The target is the flagellar secretion chaperone FliS from a Clostridia bacterium: MRGRERDGVYQGAYGRAYQTYQQNQVQTAGPEKLVTMLYDGAIRFLTQGETACRQKKVEETHRLLLKAQSILAELMSNVNRETGDIGESLFLLYDYLYRRSVEANLKKDPEIIVEVKELIKELRDTWVEAVDRENGSAEARSAK

The starting design is a 64-residue minibinder: NSGLSLEEFILSRLSEISMGWARILYRDAPEERKEEYKENIERYERGEITAGEAFKLIGERSAQ

Backbone model:
């Protein structure tokens, strides 16, 4: 688990899942793409859940919010909190999102669903920007 | 240098997200919690605690 300090910190935050993923994968998707896919899945379930909630489809709302909560629980269980402030910050944000999504479901409040979705989008955008910065640096080093 | 920049970028963005939502929680907090949340935000602004610590204190209270 102890990798290079900077890549290792990022990989360490998702260490177990990332390590298993690397060992069993062709190099077609990196760990950043896996995390982005999880965020996109949660956003999709929350968007569908918001629509169902505004339409008063209680059981559909419940089912869709549970799927989003399962993604959040997966993210929480795989974050390595011993990587310092990044890992701890991610865990606390995921924990808040999880608990808030449970509250959205209990109250059937679509505005809470929107709140949860917006925070996940901010996390997703951070991840996308991090990937863009890393790819730009790699291209500069590889340009010859 | 480049690895330090990536780590600093991620932590800065997470801190911004954490504090943005801490301020939303303060805005929407019941009156009996507003002073507690405000103090934790001000501790962050004074550099006494990190954004993660401030959000932990506020977020745990709000999620209960």
């Amino acid at each position: 688990m102890r990798g290079r300090e900077r890549d290792g910190v990022y990989q360490g935050a998702y260490g177990r899942a990332y390590q298993t993923y690397q060992q069993n994968q062709v190099q077609t998707a990196g760990p950043e793409k896996l995390v982005t896919m999880l965020y996109d899945g949660a956003i999709r379930f929350l968007t569908q859940g918001e629509t169902a909630c505004r339409q008063k489809k209680v059981e559909e709302t419940h089912r869709l919010l549970l799927k989003a909560q399962s993604i959040l629980a997966e993210l929480m269980s795989n974050v390595n909190r011993e990587t310092g402030d990044i890992g701890e910050s991610l865990f606390l944000l995921y924990d808040y999102l999880y608990r808030r999504s449970v509250e959205a479901n209990l109250k059937k409040d679509p505005e809470i669903i929107v709140e949860v979705k917006e925070l996940i989008k901010e996390l997703r955008d951070t991840w996308v920007e991090a990937v863009d910065r890393e790819n730009g640096s790699a291209e500069a080093r590889s340009a010859k | 240098n480049s690895g330090l920049s990536l780590e600093e970028f991620i932590l800065s963005r997470l801190s911004e997200i954490s504090m943005g939502w801490a301020r939303i929680l303060y805005r929407d907090a019941p009156e009996e919690r507003k002073e507690e949340y405000k103090e934790n935000i001000e501790r962050y602004e004074r550099g006494e605690i990190t954004a993660g610590e401030a959000f932990k204190l506020i977020g745990e209270r709000s999620a209960q």

The site is a helical surface of FliS where I86, L90, L92, L93, Y96, L119 and L123 lie among charged residues such as D85, D95, R99, E122 and R133. Helix 1 of the binder supplies most of the starting contacts, and helix 3 meets the stretch from L92 to R99. Residues numbered above 64 belong to the target, and the rest to the binder unless stated otherwise. All structures and outcomes described here are computed predictions, not experimental measurements. The starting design serves as the first lead.

The first mutant is G3S/A63R. G3 lies in a loop with no lasting target contact, while A63, in helix 3, rests against R99. The pair is predicted to be a wash, and the starting design stays. S3 remains free of the target, and R63 still leans on R99 but brings a like charge close to it. Any extra packing may be offset by repulsion.

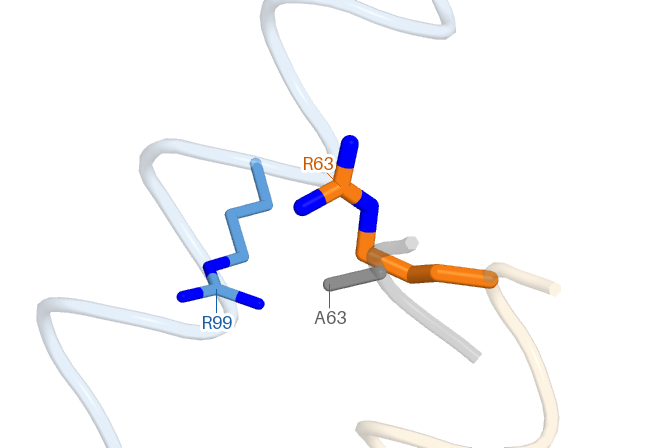
A63R beside target R99, with the old side chain in gray, the new one in orange and the target residue in blue. In every panel, a dashed line is a polar contact in that particular model; the text follows the consensus of the predictions, so the two can differ.

F9W/G59Y/A63L alters both contact helices. F9, in helix 1, lies against E129, A130 and R133; in helix 3, G59 only grazes Y96 and A63 meets R99. After these mutations, the binder is predicted to bind far more tightly, and it becomes the current lead. W9 adds T126 to its contacts and L63 keeps R99, though R13 loses its salt bridge to E129. Y59 packs against D95, Y96 and R99 and hydrogen-bonds to R99 and to the side chain and backbone of D95. That network plausibly contributes, but this mutant does not separate the three changes.

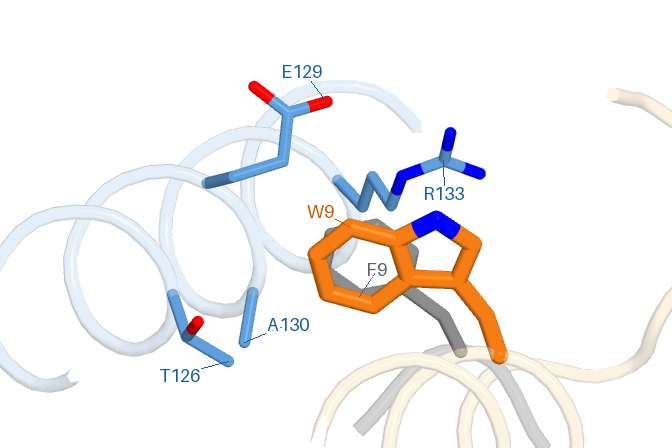
F9W with target residues T126, E129, A130 and R133.

S18L replaces a helix 1 serine that just brushes L93. Applied to the current lead, it yields a much looser predicted binder and is dropped. L18 reaches S89 and L93, while binder F55 loses its contact with L93. The leucine may be crowding a surface that helix 3 already covers.

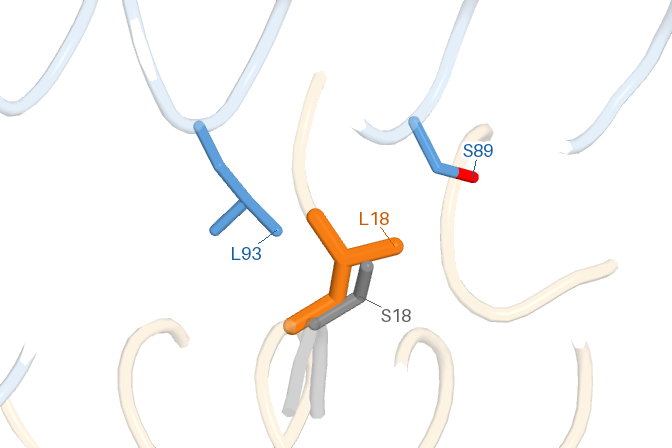
S18L with target residues S89 and L93.

L14V/R27L changes two helix 1 residues: L14 sits on I86 and L90, and R27 has no stable partner on the target. Against the current lead, the mutant is predicted to lose heavily on binding. It cannot be placed reliably on FliS, so its contacts are unknown. A shorter, β-branched valine may fit the hydrophobic patch poorly, although R27L could also contribute.

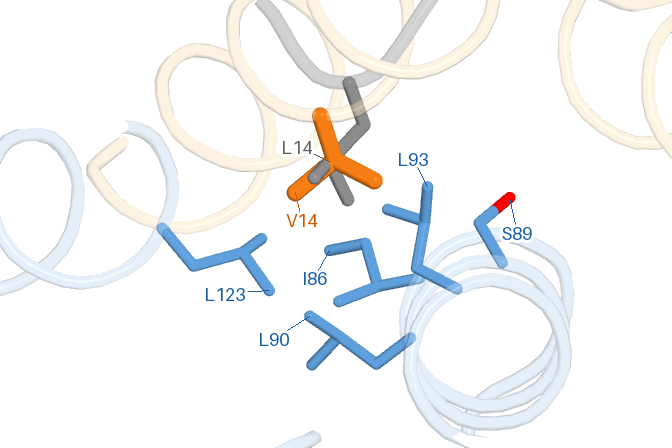
L14V with target residues I86, S89, L90, L93 and L123.

In N1Y/R13T/Y59F, the loop residue N1 starts without a steady contact, R13 in helix 1 touches and hydrogen-bonds to T126, and Y59 bonds to D95 and R99. For this variant, the computed affinity declines sharply, and the lead is unchanged. Y1 skims R133, while T13 and F59 keep their packing but make no hydrogen bonds to the target. Losing those bonds at either position could account for the decline.

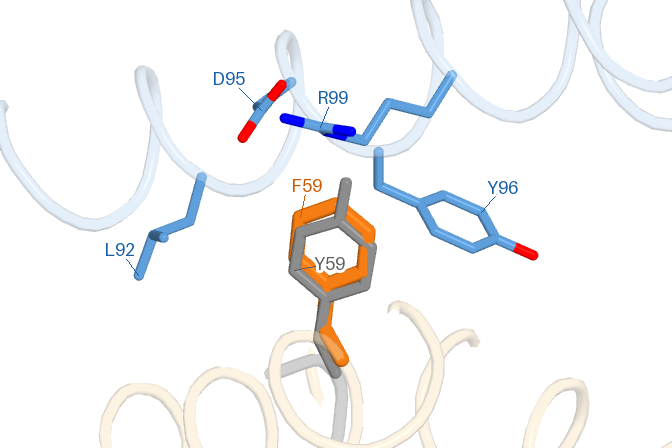
Y59F with target residues L92, D95, Y96 and R99.

L14P/L25V/L63R replaces three leucines: L14 on I86 and L90, L25 further along helix 1 on Y96, and L63 on R99. If these mutations are applied, binding is expected to fall steeply, so none is kept. No dependable bound arrangement emerges. Proline lacks a backbone amide hydrogen and probably distorts helix 1 within the interface, but its effect cannot be separated from the other two.

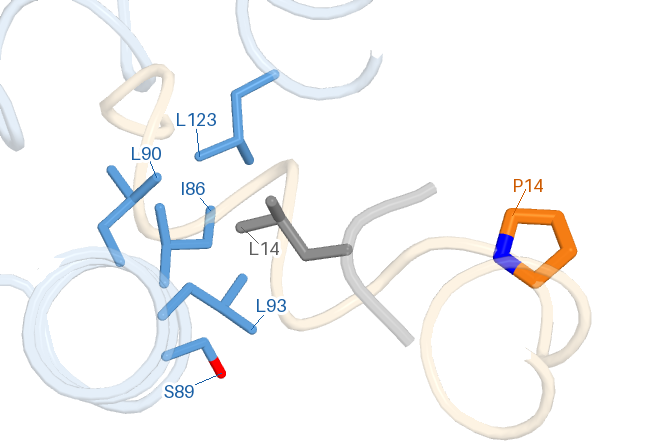
L14P, laid onto the earlier design's pose, with target residues I86, S89, L90, L93 and L123.

I10M/L14Y/I17L runs along one face of helix 1, where I10 contacts I86 and A130, L14 contacts I86 and L90, and I17 contacts L93 and E122. The combination is predicted to be a major setback and is discarded. M10 and Y14 now touch the target's Y10, and Y14 also reaches T126. However, M10 gives up I86, Y14 gives up L90 and L17 gives up L93, while W9, L11 and R13 also lose packing. The helix appears to sit less well on the hydrophobic surface.

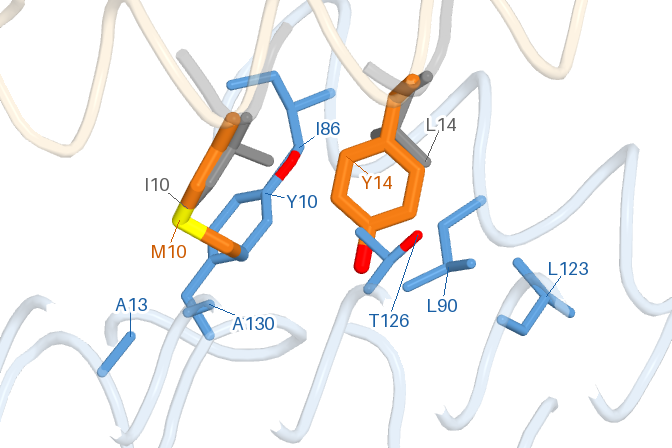
L14Y and I10M with target residues including Y10, I86, L90, T126 and A130.

Y59F alone removes just the hydroxyl from the tyrosine that bonds to D95 and R99. After this mutation, the binder is predicted to bind far more loosely, and tyrosine stays. The F59 ring still lies against D95, Y96 and R99, but the hydrogen bonds vanish, as do the contacts of L25 with Y96 and F55 with L92. The hydroxyl therefore seems to anchor helix 3 and help align the packing around it.

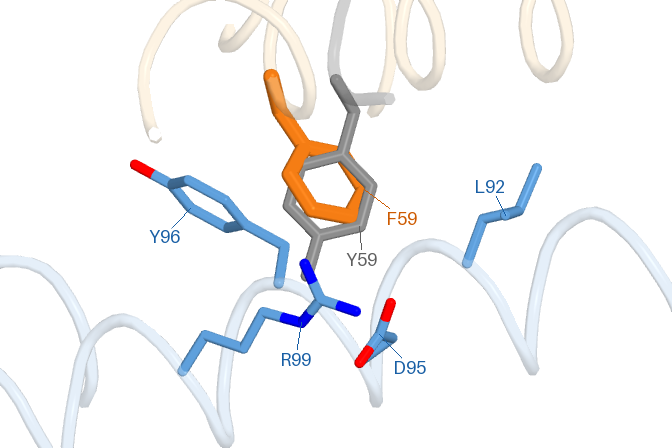
Y59F beside target residues L92, D95, Y96 and R99.

W9Y/Y59W exchanges two aromatics: W9, which spans T126, E129, A130 and R133, and Y59, which engages D95, Y96 and R99. The mutant loses to the current lead by a wide margin in predicted binding. Its position on the target is uncertain, leaving no contacts to interpret. Tryptophan at 59 presumably cannot reproduce the geometry of the tyrosine hydroxyl, though W9Y may share responsibility.

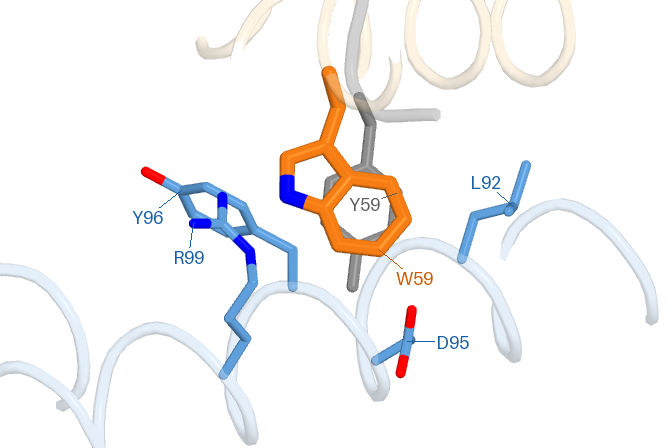
Y59W with target residues L92, D95, Y96 and R99.

W21I shrinks a helix 1 residue that contacts L93, Y96, L97 and L119 and hydrogen-bonds to E122. For this variant, the modelled affinity improves, and it becomes the current lead. I21 touches only Y96 and L119, and L25 eases away from Y96, but Y59 gains a hydrogen bond to the Y96 backbone. The smaller side chain may let the binder settle more comfortably, even with fewer contacts of its own.

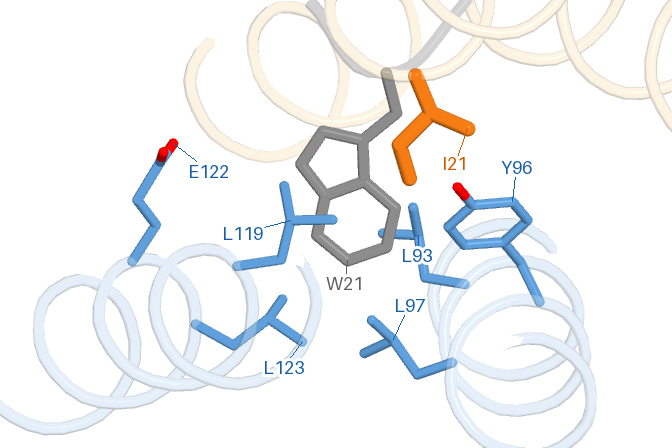
W21I with target residues L93, Y96, L97, L119, E122 and L123.

L25Y/Y59K alters L25, now only in light contact with Y96, and Y59, which hydrogen-bonds to D95, R99 and the Y96 backbone. Applied together, the mutations yield a far weaker predicted binder and are not retained. Y25 lies against Y96, and K59 forms a salt bridge with D95 but places its positive charge near R99. Lysine apparently cannot replace a neutral hydroxyl that suits both the acidic and the basic neighbour.

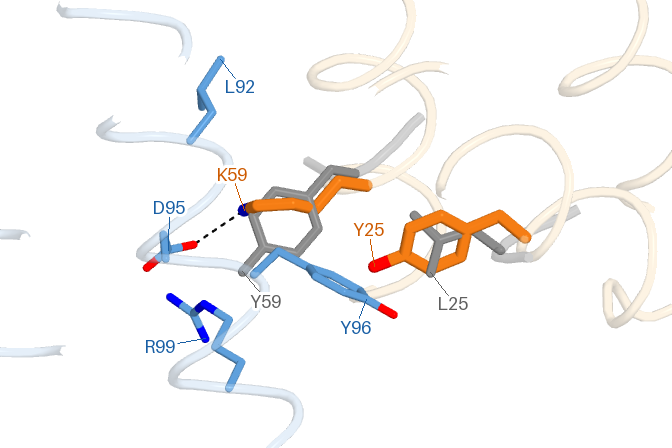
Y59K and L25Y with target residues L92, D95, Y96 and R99.

L63P changes the leucine resting on R99 at the end of helix 3. If it is applied, binding is expected to go down, so leucine remains. P63 hardly reaches R99. The cost probably reflects lost packing against the long arginine side chain, perhaps with fraying of the helix end.

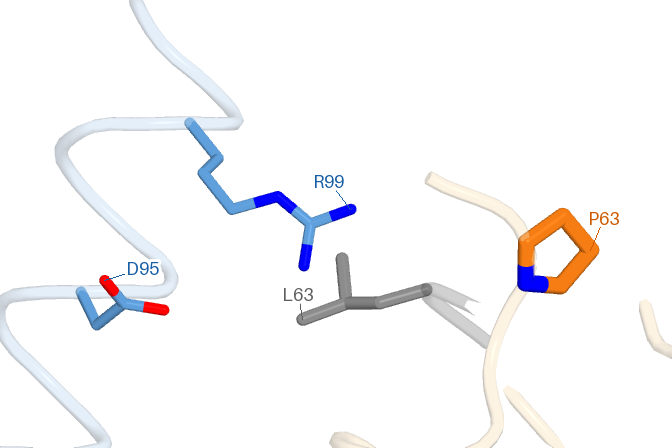
L63P with target residues D95 and R99.

L11G/L14Y affects adjacent turns of helix 1, where L11 covers D85 and I86 and L14 covers I86, S89 and L90. The pair is predicted to be a large setback and is set aside. G11 retains only a trace of contact with I86. Y14 keeps the leucine's partners and adds L93 and L123, and E7 gains contact with I86. These additions seem not to make up for the missing leucine and glycine's low helix propensity, and the tyrosine may itself be too bulky.

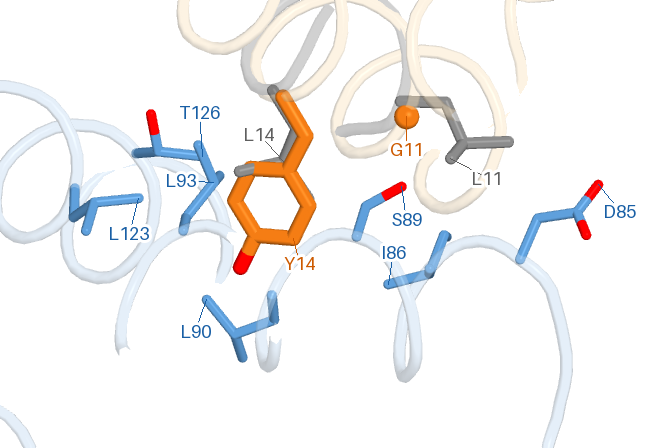
L14Y and L11G with target residues including D85, I86, S89, L90, L93 and L123.

G20K/G52R replaces two glycines, in helices 1 and 3 respectively, neither of which contacts the target consistently. After these mutations, the binder is predicted to bind more tightly, and the mutant becomes the current lead. K20 forms a salt bridge with E122, and R52 forms one with D85 while lying across E88 and S89. Elsewhere, L14 gains L93 and binder D28 pairs with R100. Charge complementarity and steadier helices are both plausible causes, and neither mutation can be credited alone.

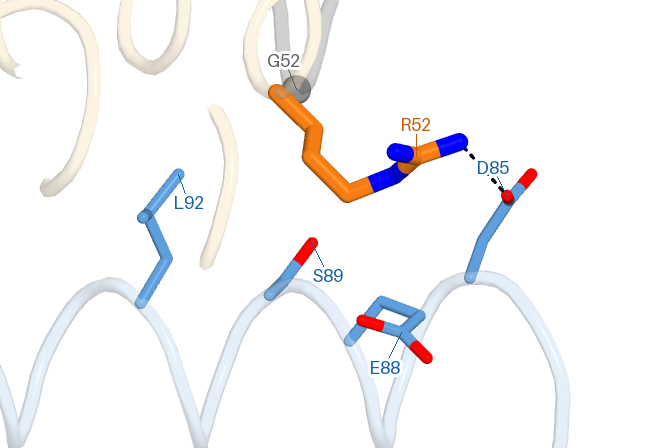
G52R with target residues D85, E88, S89 and L92.

W9F restores the starting residue where tryptophan touches T126, E129, A130 and R133. Against the current lead, it is predicted to tie on binding, and W9 is kept. F9 holds all of these partners except T126, and L6 loses contact with R133. The smaller ring appears sufficient, which suggests that F9W contributes little to the earlier triple mutant's gain.

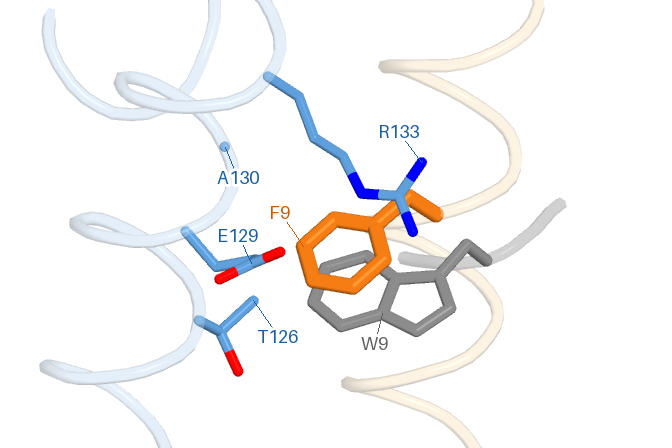
W9F with target residues T126, E129, A130 and R133.

W9A/L25P replaces the same tryptophan along with L25, which in the current lead rests on Y96. For this variant, the predicted affinity declines greatly, and neither mutation is carried forward. A9 scarcely meets R133, P25 has no lasting contact, and L14 loses L93. Removal of the ring and disruption of helix 1 by proline could each be responsible.

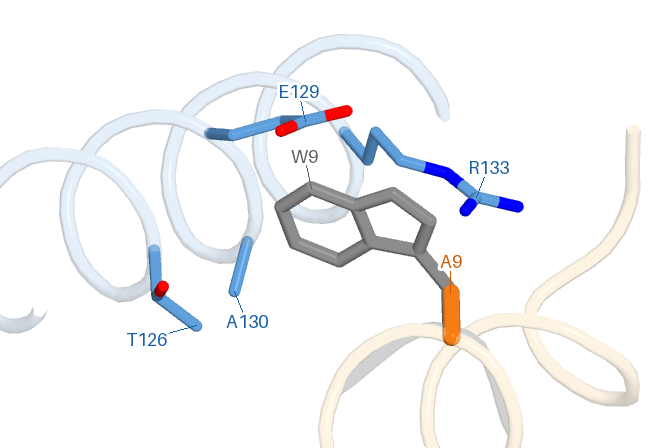
W9A with target residues T126, E129, A130 and R133.

E7Y replaces a glutamate near the start of helix 1 that leans on I86. Applied to this binder, it yields predicted binding about equal to that of the current lead, which stays in place. Y7 also leans on I86 and finds no new partner, so the ring seems to offer nothing beyond what glutamate provides.

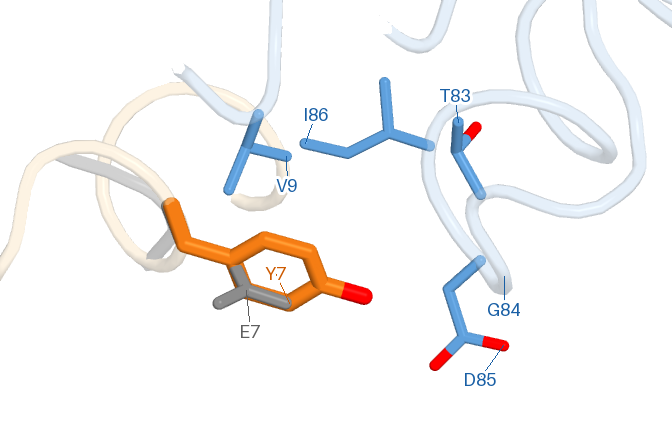
E7Y with target residues V9, T83, G84, D85 and I86.

The best design of the series carries F9W/G20K/W21I/G52R/G59Y/A63L, has a confidently modelled interface and is predicted to bind far better than the start: NSGLSLEEWILSRLSEISMKIARILYRDAPEERKEEYKENIERYERGEITAREAFKLIYERSLQ

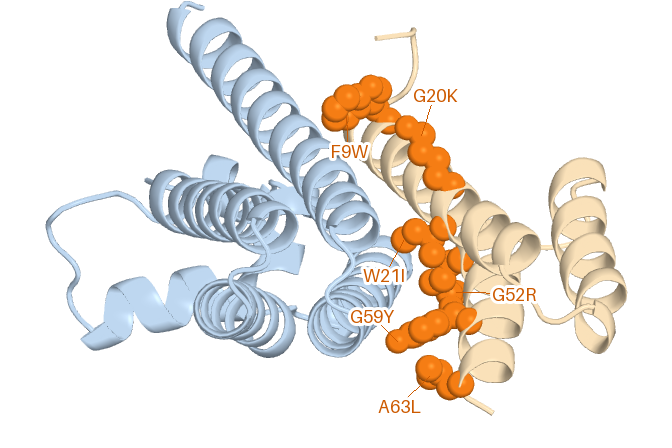
The whole final complex, with the target in pale blue, the binder in pale orange and the side chains that differ from the start as orange spheres.

Overall, the predictions favor a binder whose helix 1 lays aliphatic side chains at 10, 11, 14, 17 and 21 along the target's hydrophobic surface, from I86 and L90 to Y96 and L119. Isoleucine suits position 21 better than tryptophan. Leucine is the safest choice at 14, although every replacement there comes with other mutations. At 9, either tryptophan or phenylalanine serves against E129, A130 and R133.

On helix 3, the clearest preference is for tyrosine at 59, with its ring against Y96 and its hydroxyl available to D95 and R99. F55 covers L92, L93 and Y96, and leucine at 63 rests on R99. Basic residues at 20 and 52, tested as a pair, are favored opposite E122 and D85. The predictions argue against losing the hydroxyl at 59, adding leucine's bulk at 18, and introducing proline or, less certainly, glycine into the helices that meet the target.